The target was precorrin-2 dehydrogenase.

Target sequence: MDIYRELMANFYPVFLNLTGRRCVIIGGGQIAEGKISKLLESGAKIIVISPDTTQGIRGFAERGDIEFQRRRYEAGDLDGAFLVIAATNDRVVNQEIFEEAEKRGVLLNAVDDVPRCSFIAPSIVERGPVTIAISTGGASPALARKLRETLSDSNDLDWTEATNLLSKARQVIKDKQVAVDPQRWQCCMTSELLSLAKSGREDEAVELLLNGLLGKDSNGKCSNIAECVDGGCQIRNQTRQAPVESKDSPRTEDRITQAAGD

Starting binder sequence: GGPEEEAERQRLIRQIRALLKEFKRENGADRIRMSRLFEFLEELAKELDVENVYNLEDLTAANLREFLRKLREFRAKVRAEKAREAQ

Modelled complex:
């Protein structure tokens, strides 16, 4: 292991809500242009400060997607920023930006300069509503890329095709104010359920799932004992009575959050 | 080269790693000081005419001697700055 890895800080992974947040980009090249597109998707208020800019960035400014200030970075430019991207080739300017960001407590990504970053951009896998962020902390960009490519094609992400049916079942459970053990959700997310979802048989899938979650399977038993016995069969036998209503039902939210990474 | 030079290289590598670990232990929570350590390492790479100094096994004994000498000097400067700030 080289000393770079030994000296670097550990990063805490987060998903940031940038809606309406002031995000400042210092630099107007192609790297800066690439960052703008992702920030626009997040709903950020983007300000670009650079003496020169690409045609793409000019286009963003002309459409009103961003604010563009044609000038060099000056101390004070990070005032009010939530997040800053330093995308310049000038190491002296990048150091000045870093020191201002540290004094103000502003999140900074200095492109290709991880020691000065207070956040880094991970490799991203997106399928449906699911986002997976991958970081090796700089140890192996090749590994991060390999995992991104492998996971993007993974059959395990086929579960994203069940998003609508899972959401529908969750809404029914919420409307009925029924307490469902989080482990029961996992027991009912069977290969049969996934197969129905992948075949476009959503109504059948929702019915199957609700019967399992509410204990309404055929003959009063779980249709797959192995999948139900992983902590779930007790719930089915115990929940045939009306469940106790609870305004605070975190078990269902915890399972959904754990499964979706939200 | 030879066995004696390789033994010296390994001793120098261990000394450099020990100083860097100690620096991180003493300063790791201060992001500005850590960034200045990285700046020092980058400037040292330029002075030694190498791509970087992060893979110590790739450095010659002469380069490792200069690394250690300059690292001690850098560390002494940081310690002096901390002592002044604490007063």

Every structure and every effect on binding described here was predicted by computation rather than measured.

The F38->V variant was predicted to associate far less readily than the template, meaning the best binder so far. On the binder's second helix, F38 had nestled among target Y4, L7, M8 and P115. With valine, no reliable bound arrangement emerged, probably because so small a side chain could not span that hydrophobic patch.

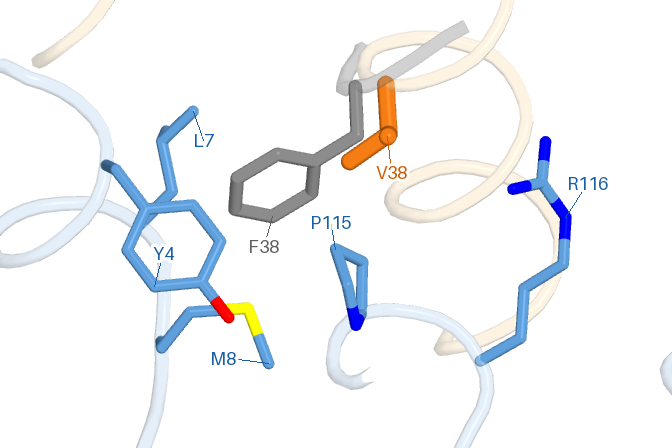
F38->V near target Y4, L7, M8 and P115, with the old side chain gray, the new one orange and target residues blue. Each close-up shows one of several predicted models, with close polar atoms joined by dashes; the text counts only contacts that most of the models share.

For L37->V, the predicted takeaway was improved binding. This second-helix position touched target L7 before and after, while binder L41 and F67 gained contact with target I3, and binder S35 with target R116. The shorter side chain may have let the binder settle closer. This variant became the template.

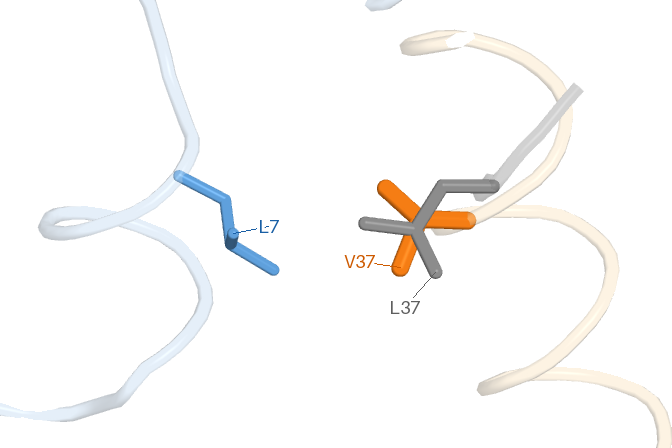
L37->V beside target L7.

With L20->M/I32->W, the binder was expected to bind less tightly. In the first helix, L20 had rested against target I3 and L7, which methionine only grazed. In the second, I32 had met target F98, E99 and E102, whereas tryptophan kept only E99. Either poorer fit could have been responsible.

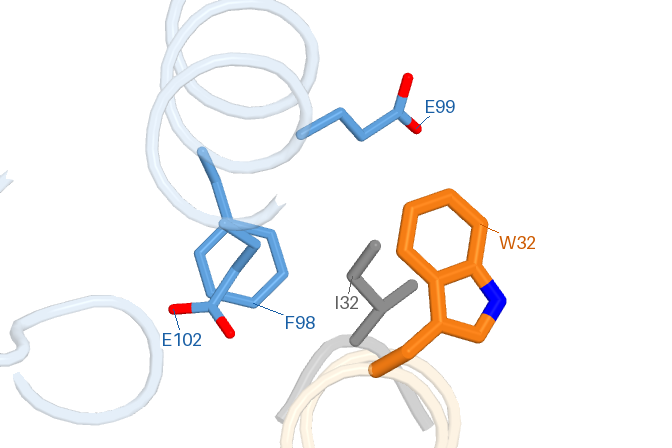
I32->W with target F98, E99 and E102.

The F38->N/E39->W variant was modelled as far less able to bind. Small, polar asparagine retained only target P115 from the patch F38 had covered. Next door, tryptophan exchanged a salt bridge to target R116 for contact with target R91 and V92. The earlier valine result made the missing phenylalanine a likely cause, though the two mutations were not separated.

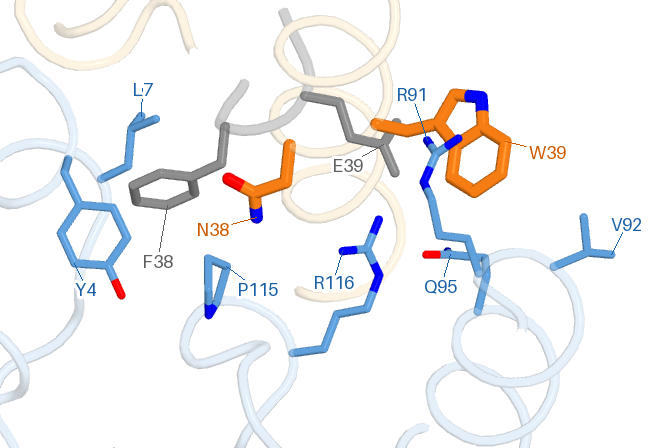
F38->N/E39->W among target Y4, L7, R91, V92, P115 and R116.

The R31->E/L56->K variant was predicted to associate much less readily, and no dependable complex was found. Binder R31, in the second helix, had lain against target F98 and S118, formed a salt bridge with E102, and hydrogen-bonded to the backbone of R116 and C117. Binder L56, in a loop, had touched target I3. Placing an acid near E102 or a charge against I3 could each have been costly.

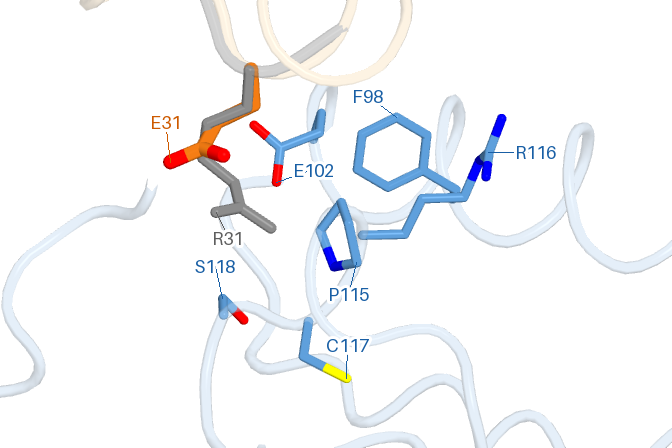
R31->E laid onto the earlier design's pose, near target F98, E102, R116 and C117.

For V53->I, computed binding held steady. Both side chains at this binder loop position merely brushed target I3, so an extra carbon apparently had little to offer. Binder V37 lost its contact with target L7, and the template was kept.

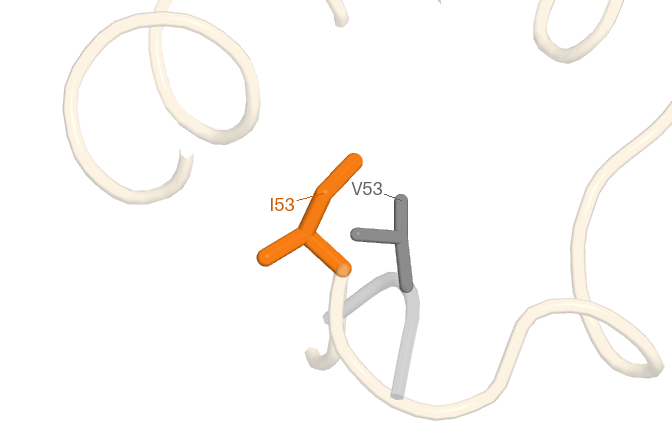
V53->I, with no target residue close enough to be drawn.

With R31->Y/L56->F, the binder was expected to bind far less tightly, and its placement on the target was uncertain. Tyrosine lacked the positive charge that had paired with target E102, while phenylalanine brought a rigid ring to the site beside target I3. This variant alone could not apportion the loss.

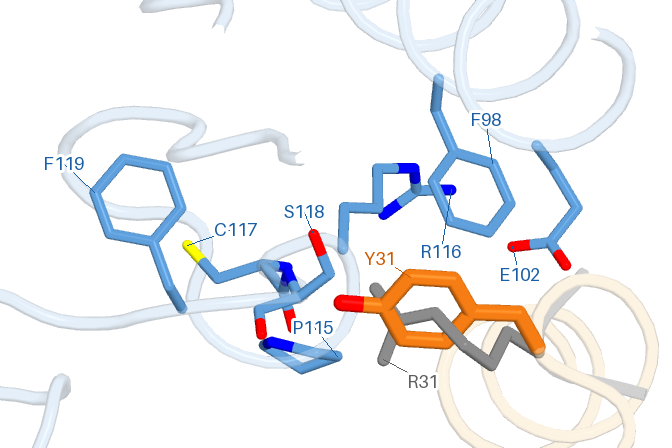
R31->Y near target F98, E102, R116, C117 and S118.

The K24->E variant was predicted to leave the binder much less able to bind. From the first helix, K24 had reached across target L7 and hydrogen-bonded to the backbone of E6 and M8. Glutamate only skimmed E6 and L7. It could not donate hydrogen bonds to backbone carbonyls, and its charge may also have been unwelcome near E6.

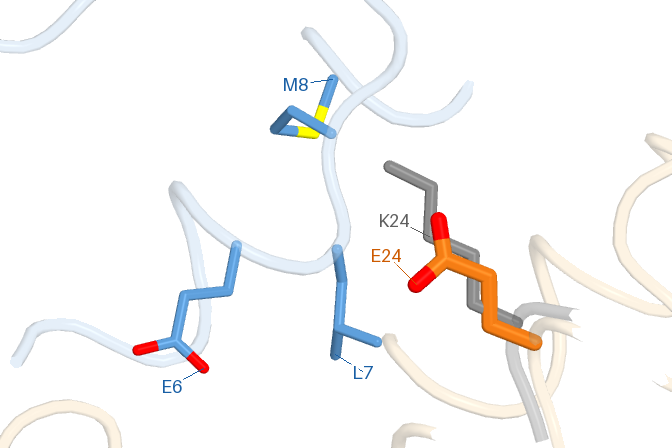
K24->E with target E6, L7 and M8.

The K24->V/R31->F variant was computed to associate far less readily. Valine hardly reached target L7 and made neither of lysine's hydrogen bonds. Phenylalanine still lay against target F98, E102 and residues 116 to 118, but without arginine's salt bridge or hydrogen bonds. Nonpolar contact seemed a poor substitute for these polar anchors, although both were removed at once.

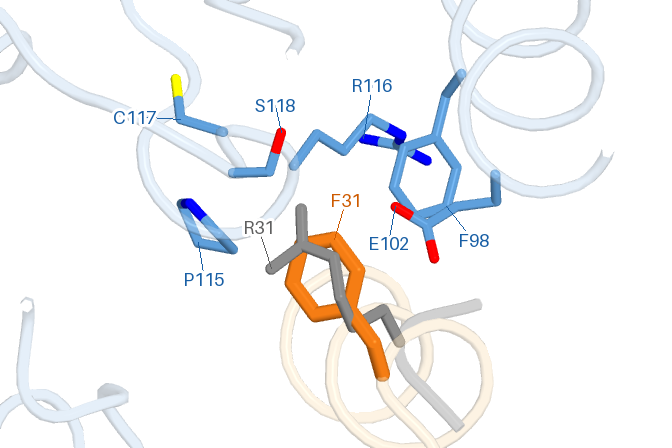
R31->F against target F98, E102, R116, C117 and S118.

For Y54->H, the prediction was essentially unchanged binding. In the binder's loop, tyrosine had touched target D2, I3 and Y4. Histidine gave up packing against I3, added a hydrogen bond to D2, and preserved the backbone-to-backbone hydrogen bond with I3. The exchange appeared roughly even, and the template stayed.

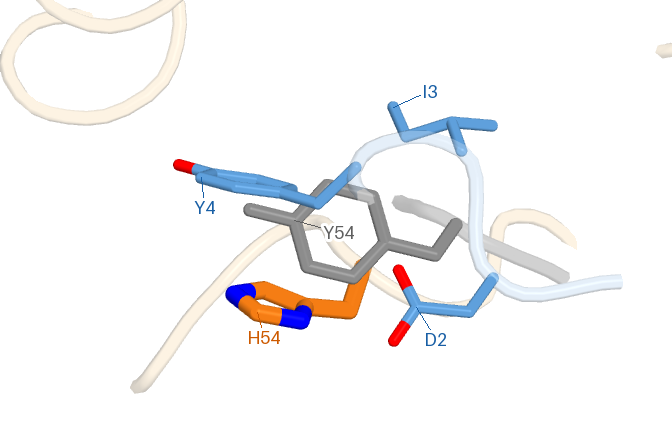
Y54->H with target D2, I3 and Y4.

With L56->F, the binder was expected to bind much less tightly. The ring still touched target I3, but binder V37 lost contact with target L7. Those contacts hardly explained so large an effect, though extra bulk may have disturbed the fit. This mutation could by itself have accounted for the R31->Y/L56->F result.

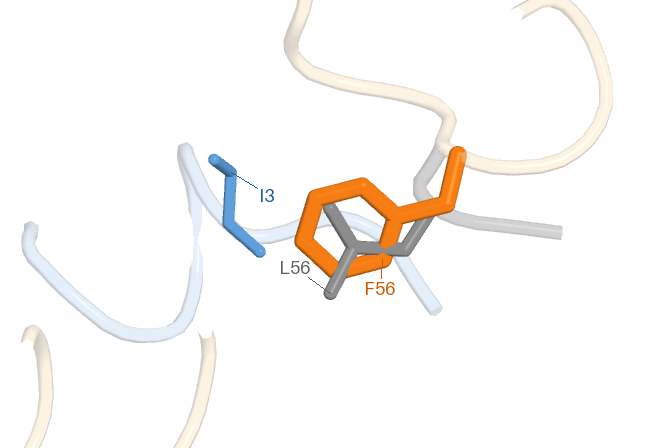
L56->F beside target I3.

The L20->I/E39->K variant was modelled as about equally able to bind. Isoleucine preserved leucine's contacts with target I3 and L7. Lysine lost the salt bridge to target R116, and binder R17 lost its own to target E6, while binder S35 gained a hydrogen bond to target Q95. The bridge from position 39 therefore looked dispensable here, and the template was unchanged.

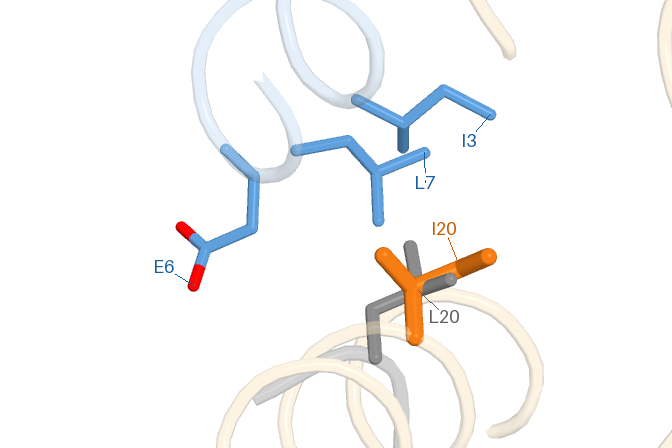
L20->I near target I3, E6 and L7.

The E39->K/L41->V variant was predicted to associate far less readily. Lysine again gave up the bridge to target R116, and valine, in the second helix, lost the hold L41 had on target I3. Since E39->K had been tolerated alongside L20->I, shortening residue 41 was the likelier cause.

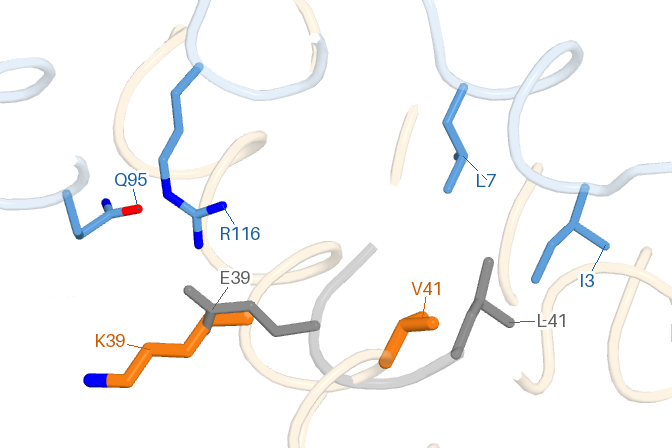
E39->K/L41->V with target I3, L7, Q95 and R116.

For I32->L/S35->A, the computed takeaway was better binding. Leucine kept isoleucine's contacts with target F98, E99 and E102, and alanine kept serine's with target F98 and R116, so the contacts offered no explanation. Both new residues favor helices, which might have steadied the binder's second helix. The pair was carried into the template.

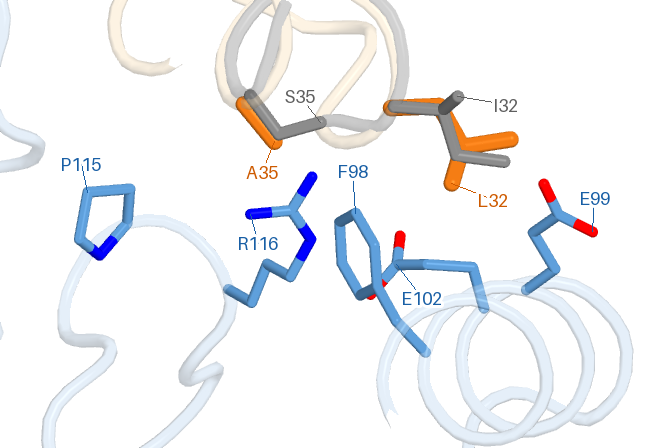
I32->L/S35->A near target F98, E99, E102 and R116.

With E39->D/Y54->K, the binder was expected to bind more tightly. In the updated template, E39 formed salt bridges with target R91 and R116, and aspartate maintained both. Lysine stopped packing against target I3 but kept the backbone hydrogen bond to it, stayed against target Y4, and touched D2, whose negative charge may have suited it. Binder L41 also gained contact with target Y4. Neither mutation could be credited alone, and both were retained.

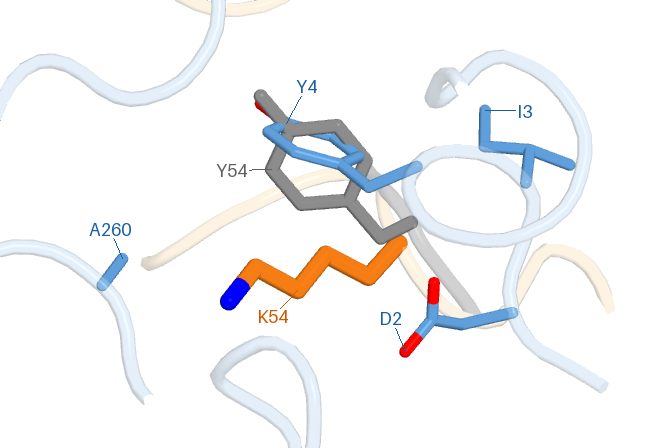
Y54->K with target D2, I3 and Y4.

The best design thus carried I32->L/S35->A/L37->V/E39->D/Y54->K and was predicted, with a confidently modelled interface, to bind far better than the starting binder.

Final binder sequence: GGPEEEAERQRLIRQIRALLKEFKRENGADRLRMARVFDFLEELAKELDVENVKNLEDLTAANLREFLRKLREFRAKVRAEKAREAQ

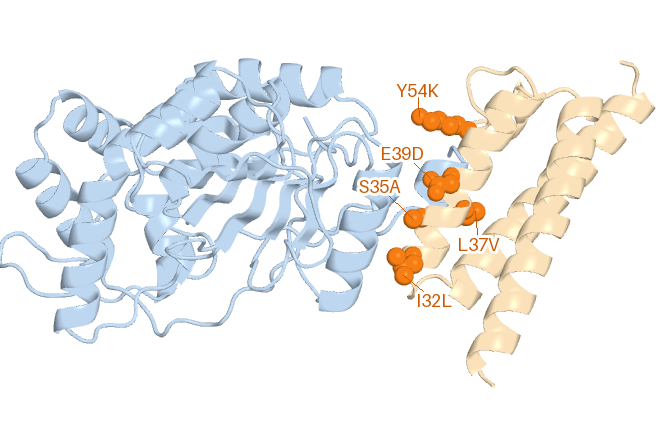
The whole final complex, with the target pale blue, the binder pale orange and side chains that differ from the start as orange spheres.

Overall, the predictions favored well-fitted hydrophobic side chains over the target's I3, Y4, L7 and M8: a large ring at binder position 38, leucine at 41 and 56, leucine or isoleucine at 20, and the smaller valine at 37. Beside target F98, they favored leucine at 32 together with alanine at 35.

They also favored long, positive hydrogen-bond donors at two binder positions: K24 for the target backbone at E6 and M8, and R31 for target E102 and the nearby backbone, although R31 was never changed alone. Position 39 carried an acid facing target R91 and R116 in the best design but could tolerate lysine, and position 54 accepted varied side chains while its backbone paired with target I3. The changes to avoid were shrinking 38, adding a ring at 56 and removing the donor at 24, along with, less certainly, shortening 41, replacing R31 or placing tryptophan at 32.